The surface that the binder covered was made mostly of loops, with a short stretch of helix and the side chain of one strand residue alongside. It belonged to a DUF3892 domain-containing protein from Hyphomicrobiales, and the binder was a helical minibinder of 85 residues. Every structure and every binding outcome described here was computed, and none was measured.

Target sequence: MATYRIDCVHKPNRMSRHEHITDVGGPKPEGGRWRGKVENVVRSIENKQHRFYTQQGDSTAWVAVRKSPSGRKFIQTHADGVWTDNLLALDECST

Starting binder sequence: SNYNMNTLEGIKKYAKDLVEFADEESEEHRKKGKSKRALRLLKKLRKLGKKHYKNPEKFKEDEDLINKLLDELFETEKELEAAAQ

The predicted pose of the binder on its target:
Amino acid sequence: MATYRIDCVHKPNRMSRHEHITDVGGPKPEGGRWRGKVENVVRSIENKQHRFYTQQGDSTAWVAVRKSPSGRKFIQTHADGVWTDNLLALDECST
Amino acid sequence: SNYNMNTLEGIKKYAKDLVEFADEESEEHRKKGKSKRALRLLKKLRKLGKKHYKNPEKFKEDEDLINKLLDELFETEKELEAAAQ
């Protein structure tokens, strides 16, 4: 199961919350970069195909799928048993 | 802009910028032929921004409401863009 670091997000608006992230991206282990739609990331996590994480210094926060009150699936980080907002601190994806 | 929403300082910055965003977007909508729905949503977002700038520790109480209002605003903007094509 491949593991990818997320180091950027795309939101439709700078005020968007984690429920509104549409794209994420990061470095490929072999070089270059990847970018994916959150819907595909959700599917990949639920099918146990990939794992995703954020890294800030020595701190690793893993990405999991959550469901909004309306039933819409989105991604969010968690660490030490608590949900965190590490994705919202990332840079905007280029390109 | 990046916000550390794990801290009260980050939440306070987000709330301040939300008020500024609502004011900027409201001015744009007034100039471009006014969407009453968008303006109403922005007014609510502005009030929530002011509230949580003063009380960032209570942000979680309105997080779902803010997310819903932003979602409705983005839907409204998509409809306006489609109508302008």
């Amino acid at each position: 199961m491949a593991t990818y670091r997320i180091d950027c997000v795309h939101k439709p608006n700078r005020m968007s919350r984690h429920e509104h992230i549409t794209d994420v991206g990061g470095p490929k282990p072999e070089g270059g970069r990847w970018r994916g739609k959150v819907e595909n990331v959700v599917r990949s996590i639920e099918n146990k195909q990939h794992r995703f994480y954020t890294q800030q210094g020595d701190s690793t926060a893993w990405v999991a799928v959550r469901k909004s009150p309306s039933g819409r699936k989105f991604i969010q980080t968690h660490a030490d048993g608590v949900w965190t907002d590490n994705l919202l601190a990332l840079d905007e994806c280029s390109t | 802009s990046n916000y550390n929403m794990n801290t009260l300082e980050g939440i306070k910055k987000y709330a301040k910028d939300l008020v500024e965003f609502a004011d900027e977007e409201s001015e744009e909508h007034r100039k471009k032929g006014k969407s009453k729905r968008a303006l109403r949503l922005l007014k609510k977002l502005r009030k929530l921004g002011k509230k949580h700038y003063k009380n960032p520790e209570k942000f979680k109480e309105d997080e779902d409401l803010i997310n819903k209002l932003l979602d409705e605003l983005f839907e409204t903007e998509k409809e306006l863009e489609a109508a302008a094509q």

In the starting model, the binder's first and third helices lay against the target loop running from N13 to H20, while its N-terminal loop met the target between D85 and L90. Each design made one substitution in the baseline, the best binder up to that point.

The first design made the substitution K60->L in the third helix, where the lysine only grazed target D85. On this prediction, K60->L would make binding about the same, and the baseline was kept. The leucine formed no lasting contact with the target, which suggested that the nearby positive charge had contributed little.

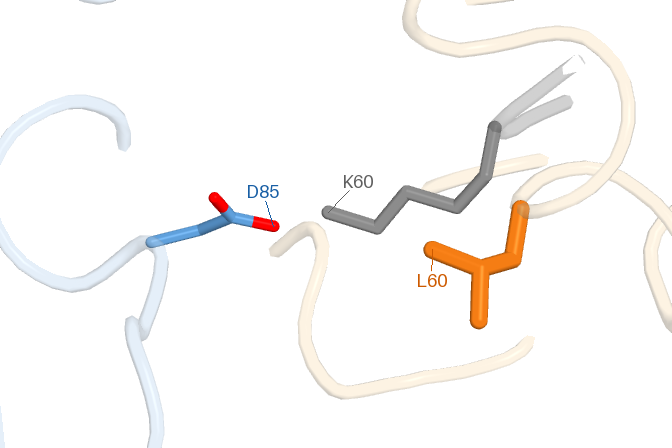
K60->L beside target D85, with the old side chain in gray, the new one in orange and the target in blue. Here and below, any dashes link polar atoms that lie close in one sampled model; the text counts only contacts that most of the models share.

L18->I altered a leucine in the first helix that rested against target M15. With L18->I, the modelled hold of the binder loosened, so the leucine stayed. The variant could not be placed reliably on the target. Isoleucine branches closer to the backbone, and its shape may have suited the helix or the space beside M15 less well.

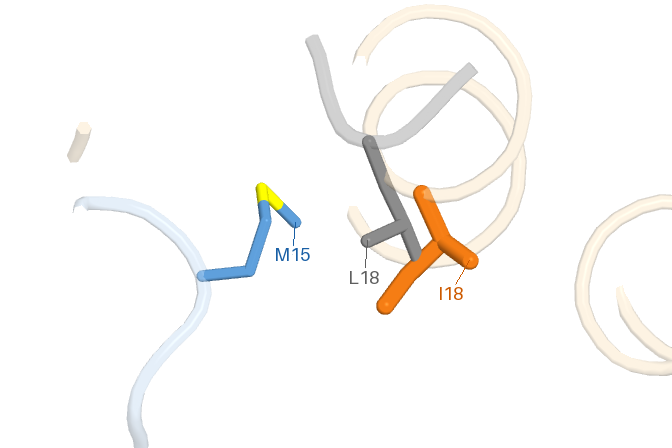
L18->I beside target M15.

M5->F changed a methionine in the N-terminal loop that lay against target D85 and L88. The substitution seemed favorable to predicted binding and became the baseline. The phenylalanine touched the same two residues. Binder N2 gained a hydrogen bond to the backbone of target A89, while binder N6 lost one to the backbone of D85. A broad, rigid ring plausibly covered this patch better than a flexible chain.

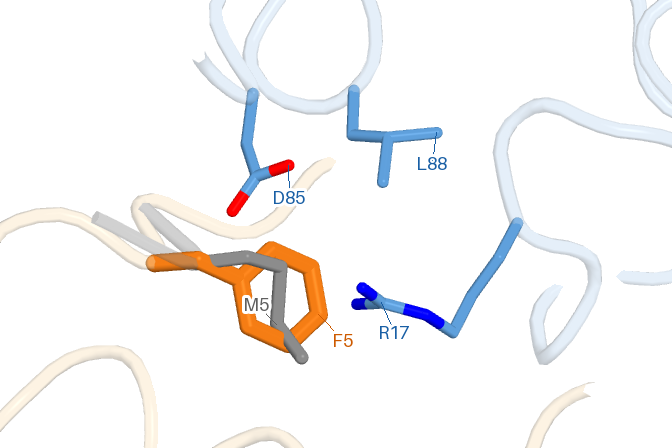
M5->F with target R17, D85 and L88.

F5->L replaced that ring, and its contacts with target D85 and L88, with a branched side chain. The computed effect was strongly unfavorable, and F5 was retained. No dependable bound arrangement emerged. Hydrophobicity alone was apparently insufficient, perhaps because leucine lacks both the reach of methionine and the flat face of phenylalanine.

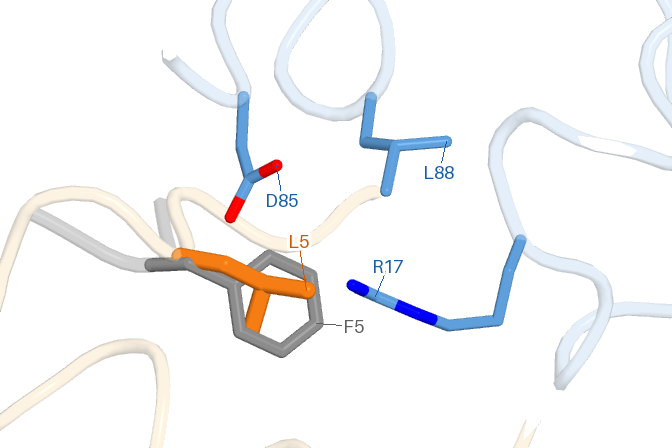
F5->L with target R17, D85 and L88.

Y3->D changed a tyrosine in the same loop whose backbone was hydrogen bonded to that of target L88. On this prediction, Y3->D would make binding much weaker, and it was dropped. The position of the bound variant was uncertain. Aspartate can make the same backbone bond, so the side chain probably mattered: the ring may have supported the loop, or the new charge may have been unwelcome near the target's acidic residues.

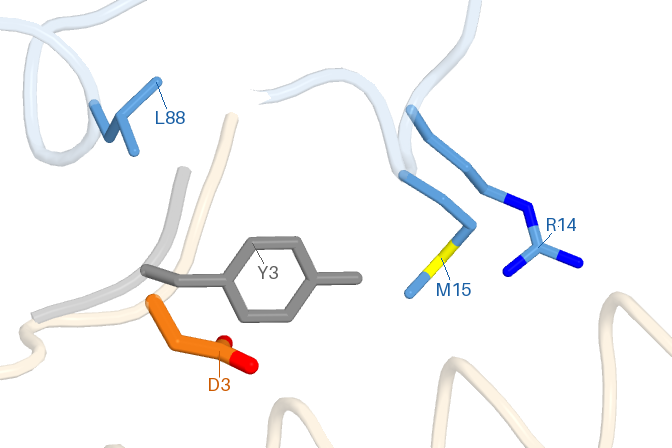
Y3->D, laid onto the earlier design's pose, with target R14, M15 and L88.

Y14->V changed a first-helix tyrosine that lay against target M15 and R17 and hydrogen bonded to the M15 backbone. With Y14->V, the predicted hold loosened greatly, and the baseline stood. The model offered no trustworthy placement. Valine is much shorter and has no hydroxyl, so it probably gave up both the packing and the hydrogen bond.

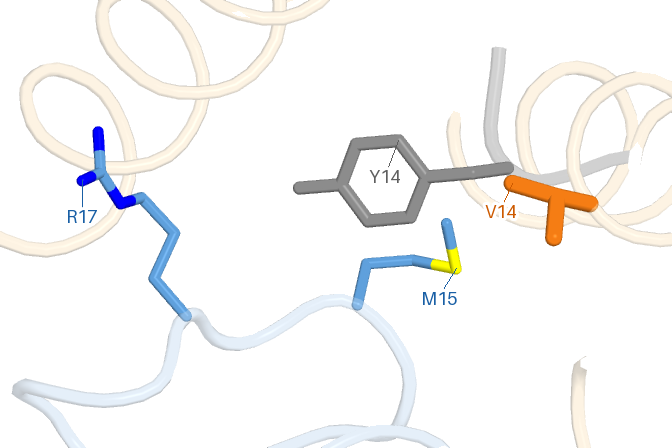
Y14->V with target M15 and R17.

Y14->I put a somewhat larger aliphatic residue in place of the same tyrosine at target M15 and R17. It seemed highly unfavorable to computed binding, and Y14 remained. The binder again had no well-defined place on the target. An extra carbon did not make up for the tyrosine, although these two designs could not distinguish the value of its ring from that of its hydroxyl.

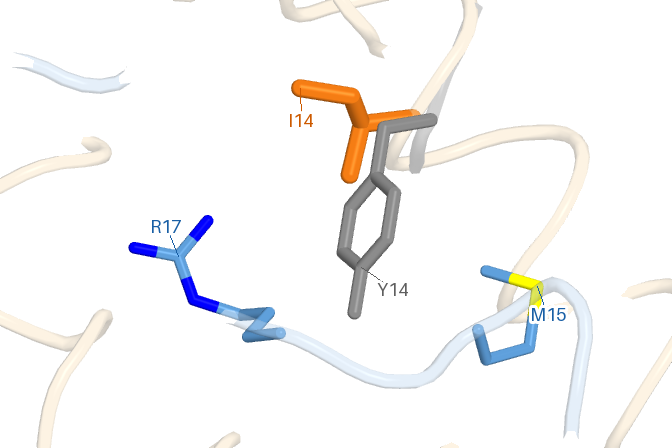
Y14->I, laid onto the earlier design's pose, with target M15 and R17.

E24->Y replaced a glutamate in the first helix that formed a salt bridge with target R14. Its predicted effect was strongly unfavorable, so the glutamate was kept. The complex could not be modelled with certainty. Tyrosine can stack against arginine but cannot balance its charge, and the lost ion pair or the added bulk could have been responsible.

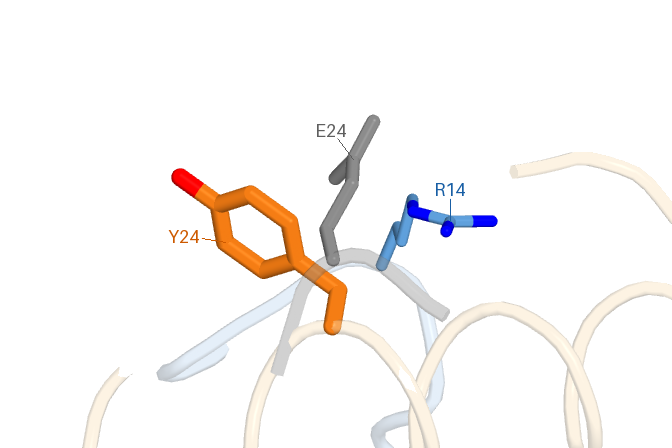
E24->Y beside target R14.

N2->Y changed a loop asparagine that touched target A89 and L90 and hydrogen bonded to D91 and the A89 backbone. On this prediction, N2->Y would make binding weaker, and it was not adopted. The tyrosine lay against target K11, A89, D91 and E92 and hydrogen bonded to E92. Its wider reach apparently did not repay the loss of the original hydrogen bonds and the L90 contact.

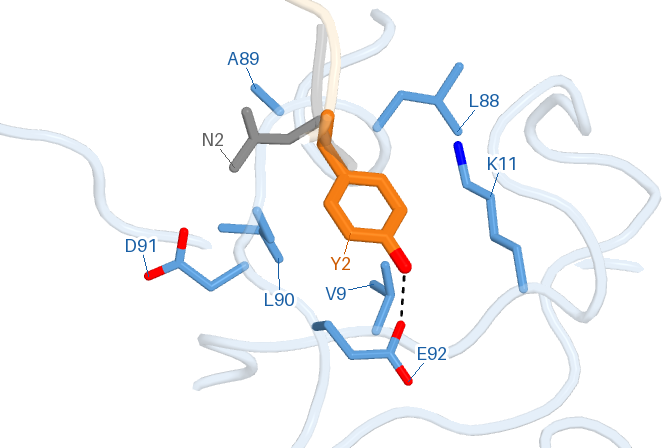
N2->Y with target K11, A89, L90, D91 and E92 among the residues drawn.

L70->I altered a third-helix leucine that met target M15. With L70->I, the computed hold loosened, leaving the baseline as it was. The isoleucine still touched M15, so the contacts did not explain the loss. Its lower preference for helices was one possible cause.

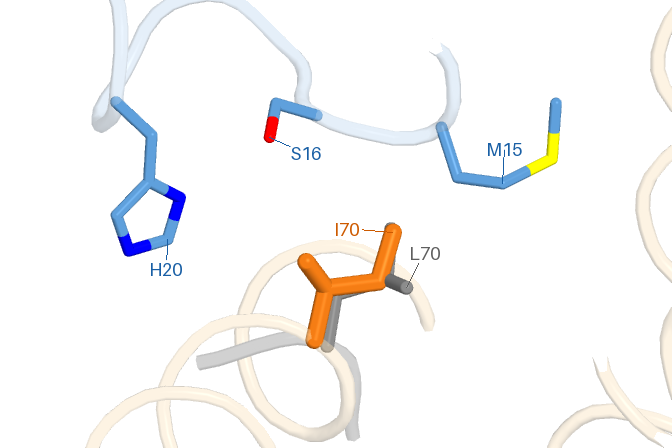
L70->I with target M15, S16 and H20.

F21->W enlarged a ring in the first helix that rested on target N13, R14 and M15. It seemed favorable to modelled binding and joined F5 in the baseline. The tryptophan met the same three residues, and binder L70 gained a contact with target R17. The larger ring probably covered more of this loop.

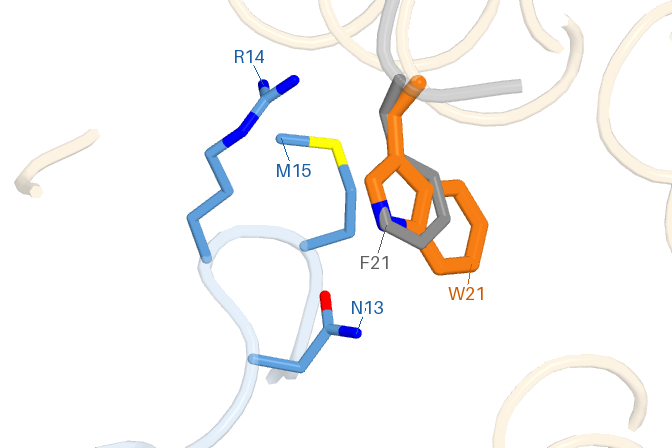
F21->W with target N13, R14 and M15.

N6->E changed a loop asparagine that by then only brushed target N86. The predicted effect was neutral, and the substitution was not carried forward. The glutamate sat near the like charge of target D85. Any repulsion seemed small, perhaps because the side chain could move toward solvent.

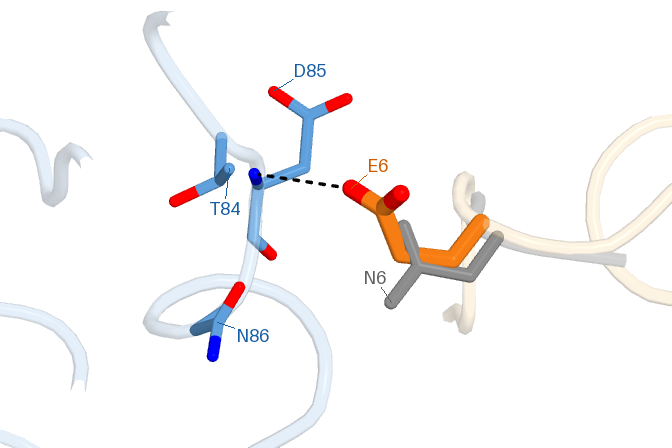
N6->E with target T84, D85 and N86.

N2->R replaced the asparagine that, in this baseline, touched target A89 and L90 and hydrogen bonded to D91 and the L90 backbone. On this prediction, N2->R would make little difference to binding, so N2 stayed. The arginine kept the packing and formed a salt bridge with D91, but the bond to the backbone disappeared, as did contacts of binder Y3 and L70 with target M15. The gain and the losses may have cancelled.

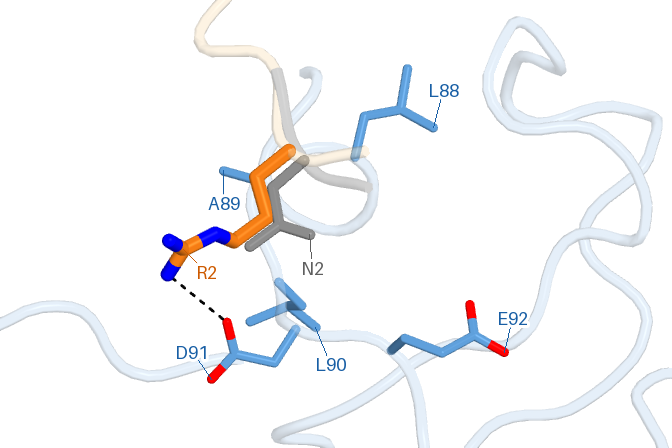
N2->R with target L88, A89, L90, D91 and E92.

F74->M changed a phenylalanine in the third helix that lay against target N13, S16 and H20. With F74->M, the modelled hold was essentially unchanged, and the baseline was kept. The methionine retained H20 and met P12 in place of N13 and S16. A flexible nonpolar chain thus appeared able to stand in for the ring.

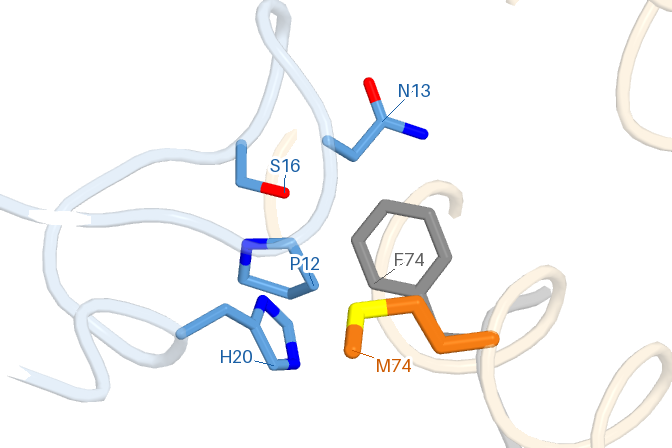
F74->M with target P12, N13, S16 and H20.

F5->M restored the starting residue where the phenylalanine covered target D85 and L88. In the baseline containing W21, this seemed unfavorable to predicted binding, and F5 was retained. The methionine touched only D85, and binder N2 lost its hydrogen bond to target D91. This supported the inference that the ring helped to seat the whole N-terminal loop.

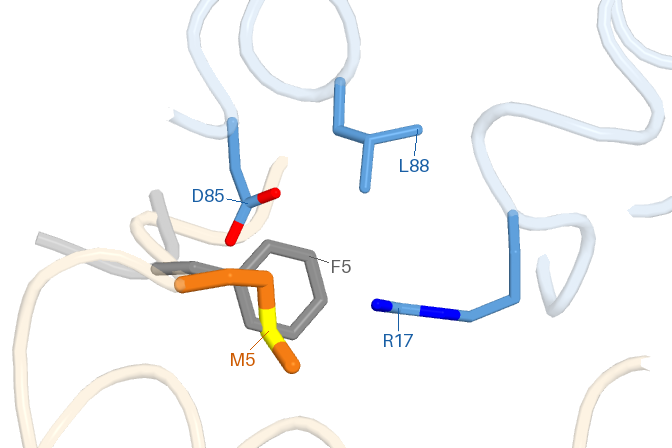
F5->M with target R17, D85 and L88.

F74->Y added a hydroxyl to the ring that met target N13, S16 and H20. The computed effect was favorable, and the design became the baseline. The tyrosine lay against target P12 and H20, while binder L70 lost contact with target M15. Methionine had reached the same pair without benefit, so the contacts alone did not explain the gain. A ring with a polar tip may have fitted better between proline and histidine.

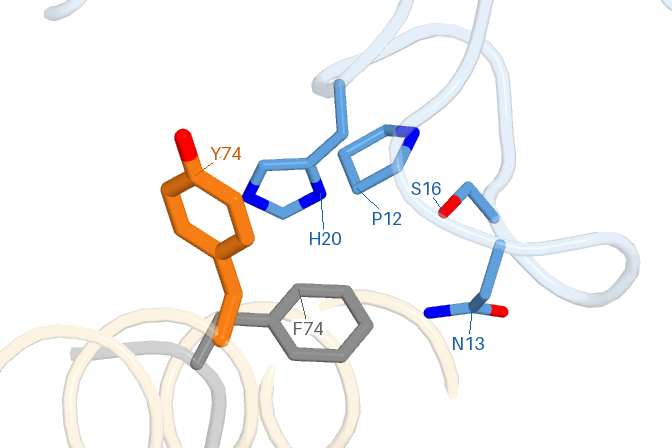
F74->Y with target P12, N13, S16 and H20.

N6->L put a nonpolar residue in place of the asparagine that skimmed target N86. On this prediction, N6->L would make binding weaker, and it was set aside. The leucine found no consistent partner on the target. Since glutamate had been tolerated, this loop position may have preferred a polar side chain.

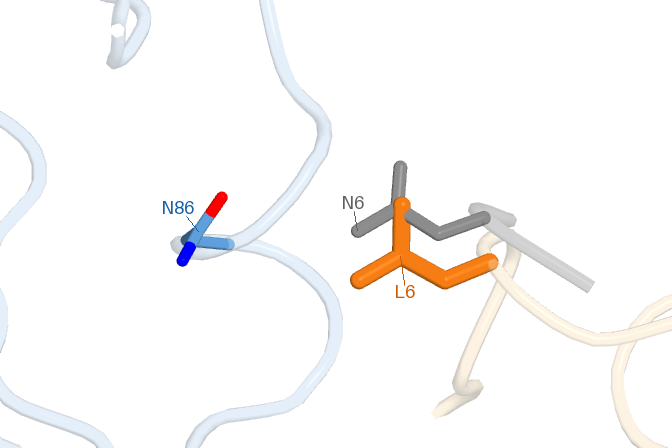
N6->L beside target N86.

The best design overall was M5->F + F21->W + F74->Y. Its interface was modelled with confidence, and its predicted binding was far better than that of the starting binder.

Final binder sequence: SNYNFNTLEGIKKYAKDLVEWADEESEEHRKKGKSKRALRLLKKLRKLGKKHYKNPEKFKEDEDLINKLLDELYETEKELEAAAQ

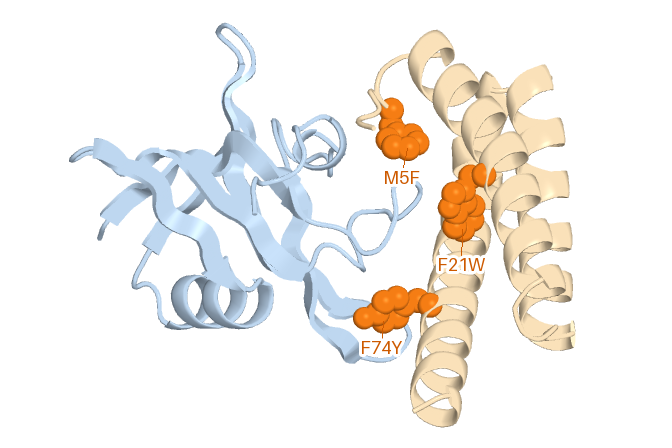
The final complex, with the target in pale blue, the binder in pale orange and the side chains that differ from the start as orange spheres.

The predictions favored a binder that surrounded the protruding target loop with aromatic side chains. Binder Y14 lay against target M15 and R17 and bonded to the M15 backbone, tryptophan at 21 covered N13 to M15, and tyrosine at 74 met P12 and H20. Leucine was preferred to isoleucine at binder positions 18 and 70. At the second patch, the models favored phenylalanine at 5 against target D85 and L88, tyrosine at 3, and asparagine or arginine at 2 near target D91.

Acidic binder residues answered the target's arginines, with E24 paired to R14, E63 to R17 and D71 to R72, although only the first pair was tested. The changes to avoid, on these predictions, were swapping the rings at 3, 5 or 14 for smaller side chains, putting tyrosine at 2 or 24, and placing leucine at 6, where it found nothing to cover.